User: The target is an AMP-binding enzyme C-terminal domain-containing protein from Bdelloidea: MIIRGGVNIYPIEIENVIIEHPSVAEAQIFSIPDERYGEEVCAWIKLKPNAPKCEPNDITQFLTDKIAFFKIPKHIRIVDKFIMTPTGKVQKFKLSEAMVHELKERGDSKK

The starting antibody Fv, numbered sequentially along each chain, is: VH: QVQLVQSGAEVKKPGASVKVSCKAFGYTFTKYSIHWVRQAPGQGLEWVGWIYPKFAWKNYAQKFQGRVTMTRDTSISTAYMELSRLRSDDTAVYYCARKDNKLRALGIWGQGTMVTVSS VL: DIQMTQSPSSVSASVGDRVTIACRASESILLELNWYQQRPGKAPQLLIYAADRLQSGVPSRFSGSGSGTDFTLTINSLQPEDFATYYCQQDYNMPLTFGGGTKLEIK

In silico complex, binder last:
Amino acid sequence: MIIRGGVNIYPIEIENVIIEHPSVAEAQIFSIPDERYGEEVCAWIKLKPNAPKCEPNDITQFLTDKIAFFKIPKHIRIVDKFIMTPTGKVQKFKLSEAMVHELKERGDSKK
Amino acid sequence: QVQLVQSGAEVKKPGASVKVSCKAFGYTFTKYSIHWVRQAPGQGLEWVGWIYPKFAWKNYAQKFQGRVTMTRDTSISTAYMELSRLRSDDTAVYYCARKDNKLRALGIWGQGTMVTVSS
Amino acid sequence: DIQMTQSPSSVSASVGDRVTIACRASESILLELNWYQQRPGKAPQLLIYAADRLQSGVPSRFSGSGSGTDFTLTINSLQPEDFATYYCQQDYNMPLTFGGGTKLEIK
């Protein structure tokens, strides 16, 4: 599903662990292109209504004792909604495109 | 400027406990996990455990389960490691280290605390 | 419980020499390998992360390579400050484990 450095990573495995976090309503695990690994793991997270404060790093630390470190998403975003088709299906390739665009904007600011 | 400063050397007898402190400077203490690593004289590095200060989430190496307790006080940006029922083979320098989330490596180390256990 | 084996345990070398240090993992750790330098009487310092990435401020004479189970730290043109002990550490899974160390001594 995701191939990172020649190793298969299955989004559903990570999604199933992340949703155990008490603040998380839904998680979408997908990949973006990566110079070193070919693909890199990303997560977009929707929180439960009225959830306590939850930052991307809190998700990282929640996963630290639950899955192998290389499976922990490198890029995590807390979002209000996912990108969907007109019929309401989440399109992971659209999330990937949006994430790539956002990271390019950040990378250009390093200059 | 980013640094971890540990408490001073300790000399203990077998059966006693020791509590080592690790005070963080120059960064937001609650955003990074703290790992504890020890080094017996003339020996290599051995991982003891970790704590995530924001929620006090922690895990210990199996060898130390039941004898080590990791805590923190976020109001003074300080992590603690307490080791009980000390034995002579617990004599070591104990380091705290901050894990860099992006590098996935122990990027900042305290100066170490020598704990000597002698009969 | 991933075992990390370093070789050699010690090396004698002269200033200007090229030194290679090996680290082997008991199972594949992909690229999740860090190297630390520890000078006598000091805390360890991060040298290399992710097998071959130099930490900020580390001189270019240091390099890392390898993947899977076999990794190498290379020091080109040794300097006096490089005489230290070097440790590999896997960052693939908890618990974190270190190699036994390689002490680099002046000949």
């Amino acid at each position: 599903m995701i191939i990172r450095g020649g190793v298969n990573i299955y989004p559903i495995e990570i999604e199933n662990v992340i949703i155990e976090h008490p603040s998380v309503a839904e998680a979408q695990i997908f990949s973006i292109p990566d110079e070193r690994y070919g693909e890199e793991v990303c997560a977009w997270i929707k929180l439960k209504p009225n959830a306590p404060k939850c930052e991307p790093n809190d998700i990282t630390q929640f996963l630290t004792d639950k899955i192998a470190f290389f499976k922990i998403p490198k890029h995590i975003r807390i979002v209000d909604k996912f990108i969907m088709t007109p019929t309401g299906k989440v399109q992971k390739f659209k999330l990937s495109e949006a994430m790539v665009h956002e990271l390019k904007e950040r990378g250009d600011s390093k200059k | 400027q980013v640094q971890l400063v540990q408490s001073g050397a300790e000399v203990k007898k077998p059966g006693a406990s020791v509590k080592v402190s690790c005070k963080a400077f120059g960064y937001t203490f609650t955003k990074y996990s703290i790992h504890w690593v020890r080094q017996a004289p003339g020996q290599g590095l051995e991982w003891v455990g970790w704590i995530y200060p924001k929620f006090a989430w922690k895990n210990y190496a199996q060898k130390f389960q039941g004898r080590v307790t990791m805590t923190r006080d976020t109001s003074i940006s300080t992590a603690y490691m307490e080791l009980s029922r000390l034995r002579s083979d617990d004599t070591a320098v104990y380091y705290c280290a901050r894990k860099d989330n992006k590098l996935r490596a122990l990027g900042i180390w305290g100066q170490g605390t020598m704990v000597t256990v002698s009969s | 419980d991933i075992q990390m084996t370093q070789s050699p345990s010690s090396v004698s070398a002269s200033v200007g020499d090229r030194v290679t240090i090996a680290c082997r993992a008991s199972e594949s750790i992909l690229l999740e390998l860090n190297w630390y330098q520890q000078r006598p009487g000091k805390a360890p310092q991060l040298l290399i992360y992710a097998a071959d990435r130099l930490q900020s401020g580390v001189p270019s004479r240091f390099s890392g390579s390898g993947s899977g189970t076999d990794f190498t730290l290379t020091i080109n043109s040794l300097q006096p400050e490089d005489f230290a002990t070097y440790y590999c550490q896997q960052d693939y899974n908890m618990p974190l484990t270190f190699g036994g160390g390689t002490k680099l001594e002046i000949k």

Expert: All structures and binding effects here are computed predictions, not experimental measurements.

User: Are VH p.Lys31His, VL p.Leu30Asn and VL p.Asp52Tyr together likely to hurt the interaction?

Expert: Yes, predicted binding falls sharply. In the template, the best design so far, VH Lys31 makes a backbone hydrogen bond to target Asn57, VL Leu30 rests against target Val7 and Phe70, and VL Asp52 forms a salt bridge with target Arg36. The mutant cannot be placed reliably, and no single change can be blamed.

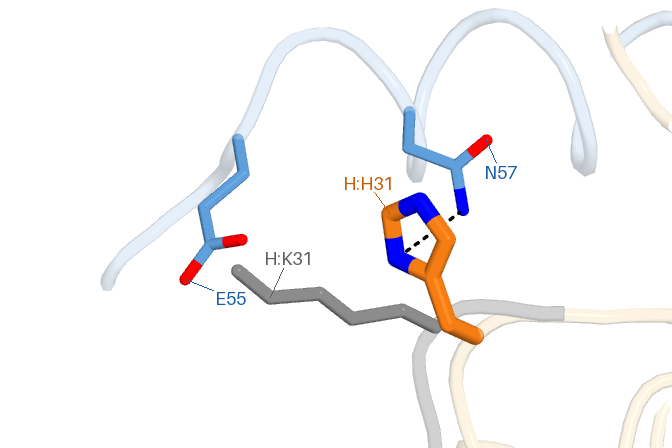
VH p.Lys31His is shown near target Glu55 and Asn57, with the old side chain gray, the new orange and target residues blue. Each close-up shows one of several predicted models, with close polar atoms joined by dashes; the text goes by what most predictions agree on, which may be fewer bonds.

User: Before I order VH p.Ser33Asp, does it hurt binding?

Expert: Yes, predicted binding suffers badly. The serine only grazes target Gln61, and the mutant has no dependable pose. This spot may lack room for a larger, charged group.

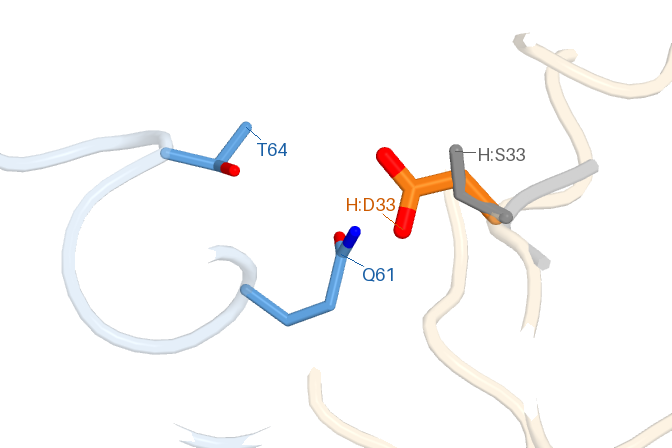
VH p.Ser33Asp is shown with target Gln61 and Thr64.

User: If VL p.Asp52Asn were the only difference from the template, would binding remain the same?

Expert: No, it is predicted to decrease. The mutant's placement is uncertain, but asparagine keeps aspartate's size without its charge, suggesting that the salt bridge to target Arg36 matters.

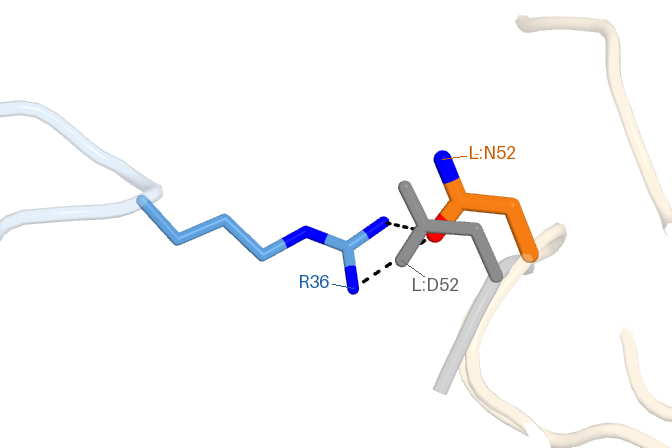
VL p.Asp52Asn is shown with target Arg36.

User: Assess whether VL p.Leu96Phe is likely to gain or lose affinity.

Expert: A large loss is predicted. The leucine lies against target Phe69. A rigid ring may crowd that contact, though no trustworthy structure confirms this.

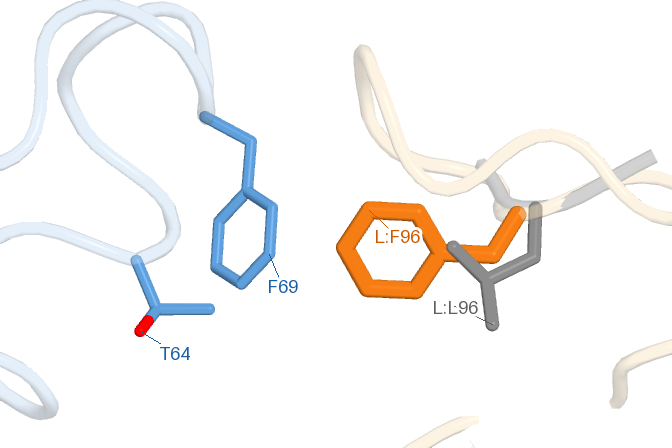
VL p.Leu96Phe is shown with target Thr64 and Phe69.

User: With VH p.Lys31Trp, VL p.Leu31Val and VL p.Asp91Tyr, does the mutant hold on as well as before?

Expert: No, it is expected to hold less well. The original residues meet target Asn57, Tyr37 and Phe69, respectively. Without a clear pose, the contacts cannot explain the loss.

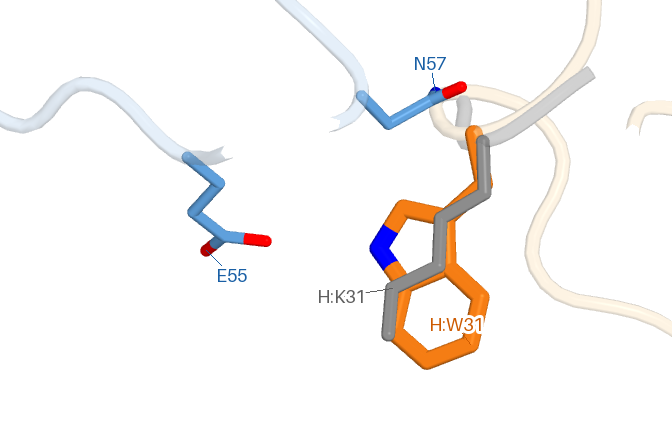
VH p.Lys31Trp is shown with target Glu55 and Asn57.

User: Is combining VL p.Leu30Trp, p.Arg53Trp and p.Tyr92Met likely to hurt?

Expert: Yes, modelled binding weakens. In the template, VL Leu30 and Tyr92 both touch target Phe70, while VL Arg53 lies against target Arg36 despite their like charges. Any relief of that repulsion seems outweighed, but the new contacts are unresolved.

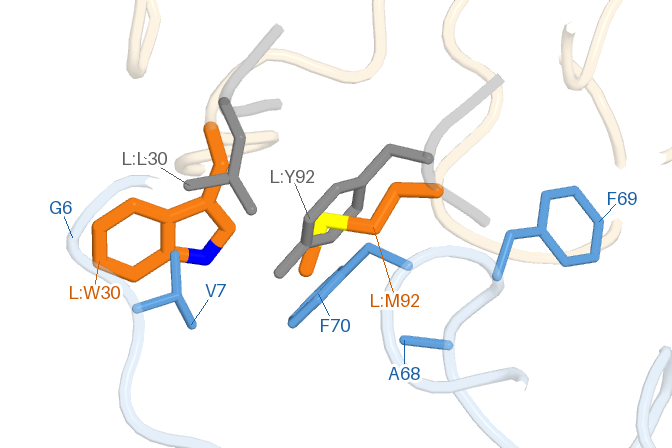
VL p.Tyr92Met and p.Leu30Trp are shown with target Gly6, Val7, Ala68, Phe69 and Phe70.

User: Before I order VH p.Arg104Tyr with VL p.Ala51Arg and p.Arg53Tyr, do they hurt binding?

Expert: No, the prediction is essentially neutral, so the template stays. VH Tyr104 trades arginine's hydrogen bonds to the backbone of target Phe69 and Ile72 for packing against Phe69. VL Tyr53 replaces repulsion with a hydrogen bond to target Arg36, but VL Arg51 puts positive charge back nearby. Gains and losses plausibly cancel.

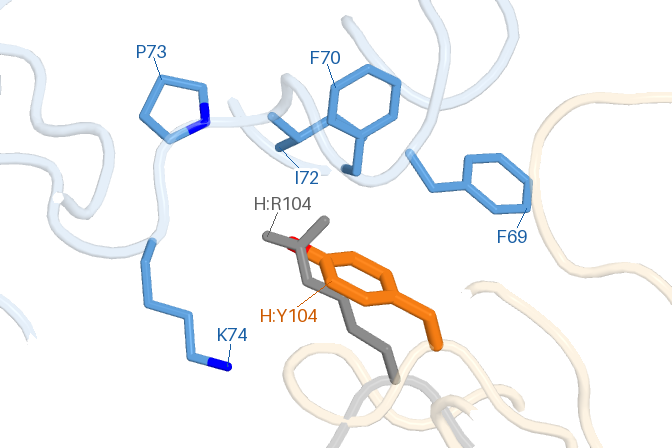
VH p.Arg104Tyr is shown with target Phe69, Phe70, Ile72, Pro73 and Lys74.

User: If VL p.Tyr92Trp were the only difference, would binding remain the same?

Expert: No, it is predicted to increase, and this mutant becomes the template. Tryptophan keeps the backbone hydrogen bond to target Phe69 and the packing against Phe70, adding a backbone bond to the latter. VL Leu30 and Glu32 exchange contact with target Phe70 for Tyr37, so the larger ring may help by resettling the neighbouring loop.

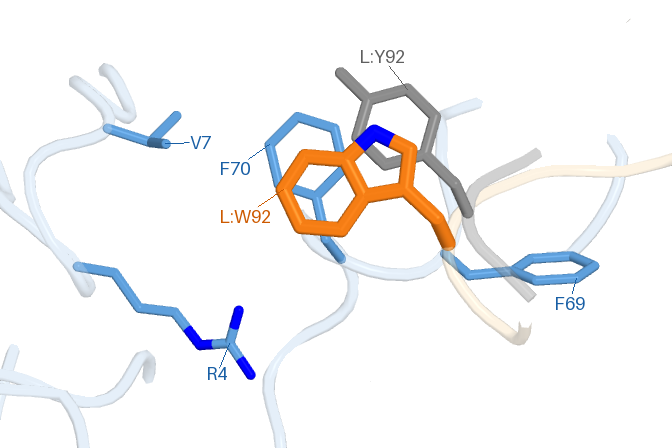
VL p.Tyr92Trp is shown with target Arg4, Val7, Phe69 and Phe70.

User: Are VH p.Tyr52Met, VH p.Lys102Glu and VL p.Asp52Tyr likely to harm the interaction?

Expert: Yes, severe harm is predicted, with no reliable pose. In the template, VH Tyr52 hydrogen-bonds to target Asn57 and Asp58, VH Lys102 pairs with target Asp108, and VL Asp52 with target Arg36. Each replacement removes the hydroxyl or complementary charge involved, so any could contribute.

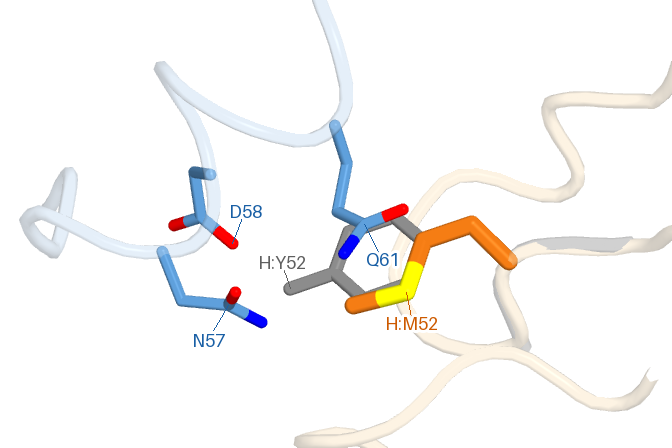
VH p.Tyr52Met, laid onto the template's pose, is shown with target Asn57, Asp58 and Gln61.

User: Before VH p.Ser33Leu goes on the order sheet, does it hurt binding?

Expert: Yes, computed binding suffers. Leucine presses against target Gln61, which serine hardly reaches, but VL Met94 loses contact with target Thr64. The added bulk may nudge the surfaces apart.

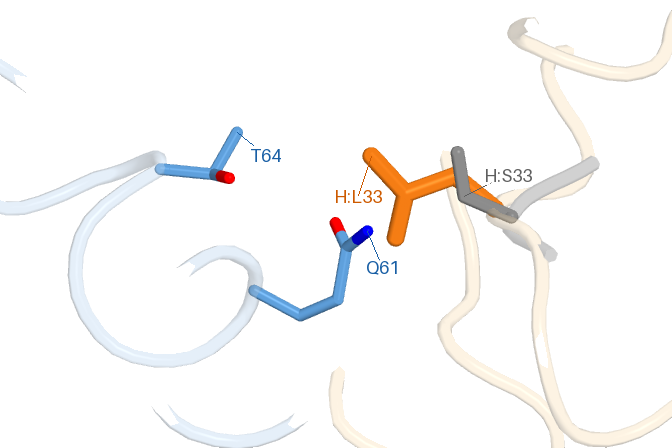
VH p.Ser33Leu is shown with target Gln61 and Thr64.

User: With VH p.Lys99Phe as the only change, would binding remain the same?

Expert: Yes, it is predicted to stay about level, and the change is not kept. Phenylalanine meets target Phe69 more fully than lysine does, but VL Leu96 loses its own contact there, perhaps an even exchange. New hydrogen bonds from VH Trp50 and Asn59 to target Asp65 bring no evident net benefit.

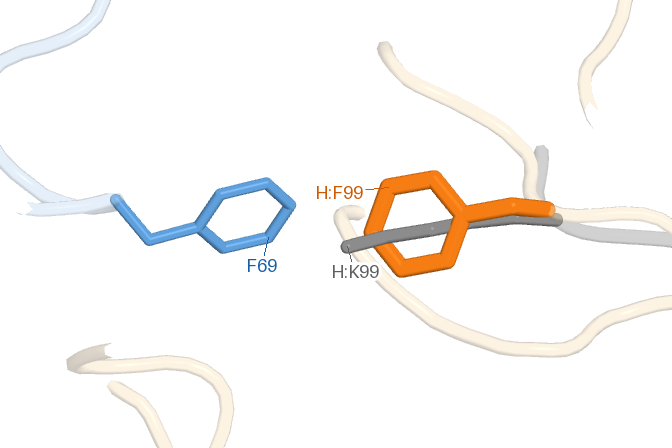
VH p.Lys99Phe is shown with target Phe69.

User: Assess whether VH p.Lys99Tyr with VL p.Asp91Glu and p.Trp92Phe gains or loses affinity.

Expert: It is expected to lose heavily. All three original residues border target Phe69, and VL Trp92 also holds target Phe70. Reshaping them together may spoil that fit, although the mutant's arrangement is uncertain.

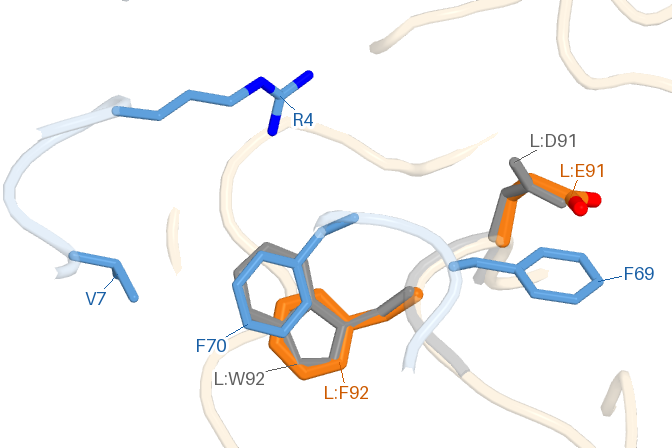
VL p.Trp92Phe and p.Asp91Glu are shown with target Arg4, Val7, Phe69 and Phe70.

User: With VH p.Phe55Leu, VH p.Trp57Tyr and VL p.Leu30Trp, does the mutant still hold on as well?

Expert: Yes, it is predicted to hold better, and all three changes enter the template. VH Leu55 retains contact with target Asp58, and VH Tyr57 with target Gln61 and Phe62. VL Trp30 still touches target Gly5 and Tyr37, cedes target Val7 to VL Trp92, and adds a hydrogen bond to the backbone of target Arg36, which leucine's side chain cannot make. That may help, but the change is never isolated and also appears in an earlier losing combination.

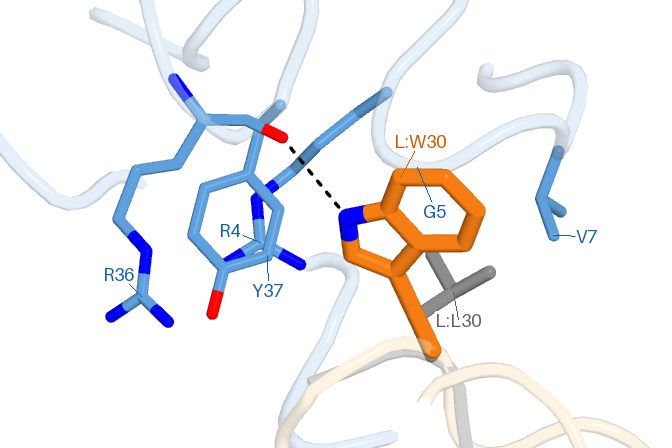
VL p.Leu30Trp is shown with target Arg4, Gly5, Val7, Arg36 and Tyr37.

User: On this template, is VH p.Ser33Leu likely to hurt?

Expert: Yes, and now the predicted loss is large. Serine still just brushes target Gln61, while leucine leaves no convincing pose, again suggesting limited room.

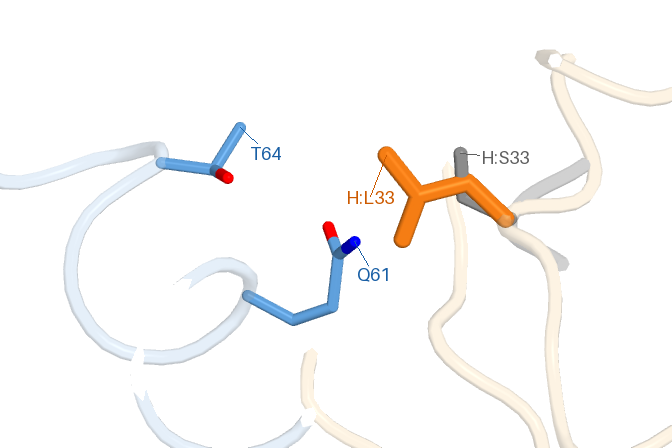
VH p.Ser33Leu is shown with target Gln61 and Thr64.

User: Before I order VL p.Ala50Asp, does it hurt binding?

Expert: No, it is predicted to help, and it is kept. Aspartate preserves alanine's backbone hydrogen bond to target Arg36 and adds a salt bridge there, plus a hydrogen bond and packing with target Tyr37. A short carboxylate appears to suit both the positive charge and the neighbouring donor.

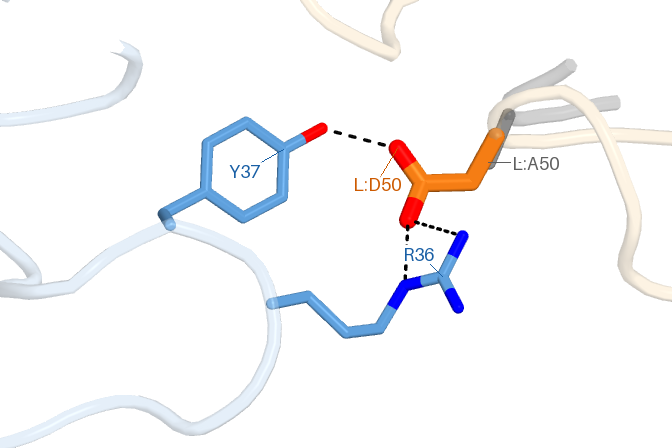
VL p.Ala50Asp is shown with target Arg36 and Tyr37.

User: Which design is best overall, and what does this target want?

Expert: The best carries VH p.Phe55Leu and p.Trp57Tyr with VL p.Leu30Trp, p.Ala50Asp and p.Tyr92Trp, and is predicted to bind far better than the start: VH: QVQLVQSGAEVKKPGASVKVSCKAFGYTFTKYSIHWVRQAPGQGLEWVGWIYPKLAYKNYAQKFQGRVTMTRDTSISTAYMELSRLRSDDTAVYYCARKDNKLRALGIWGQGTMVTVSS VL: DIQMTQSPSSVSASVGDRVTIACRASESIWLELNWYQQRPGKAPQLLIYDADRLQSGVPSRFSGSGSGTDFTLTINSLQPEDFATYYCQQDWNMPLTFGGGTKLEIK

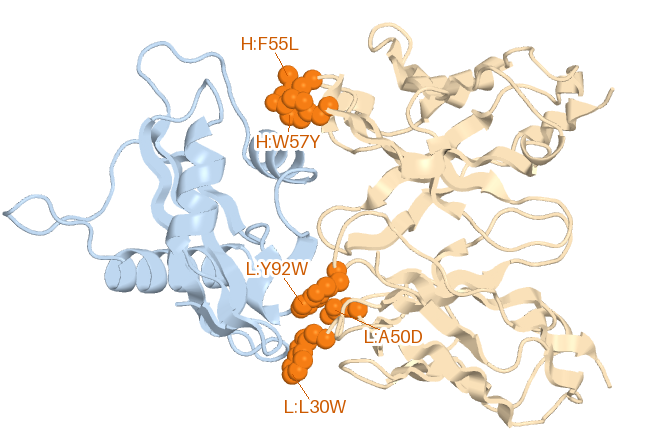
The whole complex is shown with the target pale blue, the binder pale orange and side chains differing from the start as orange spheres.

The predictions favor acidic side chains at VL 50 and 52 facing target Arg36, and tryptophan at VL 92 with leucine at VL 96 against the target's Phe69 and Phe70 patch. They support VL Trp30, VH Leu55 and VH Tyr57 only as a group. Polar contacts from VH Tyr52, VH Arg104 and VL Glu32 persist, though none is tested alone.

They also favor keeping VH Ser33 small and uncharged, and disfavor neutralizing VL Asp52 or putting a bulky ring at VL 96.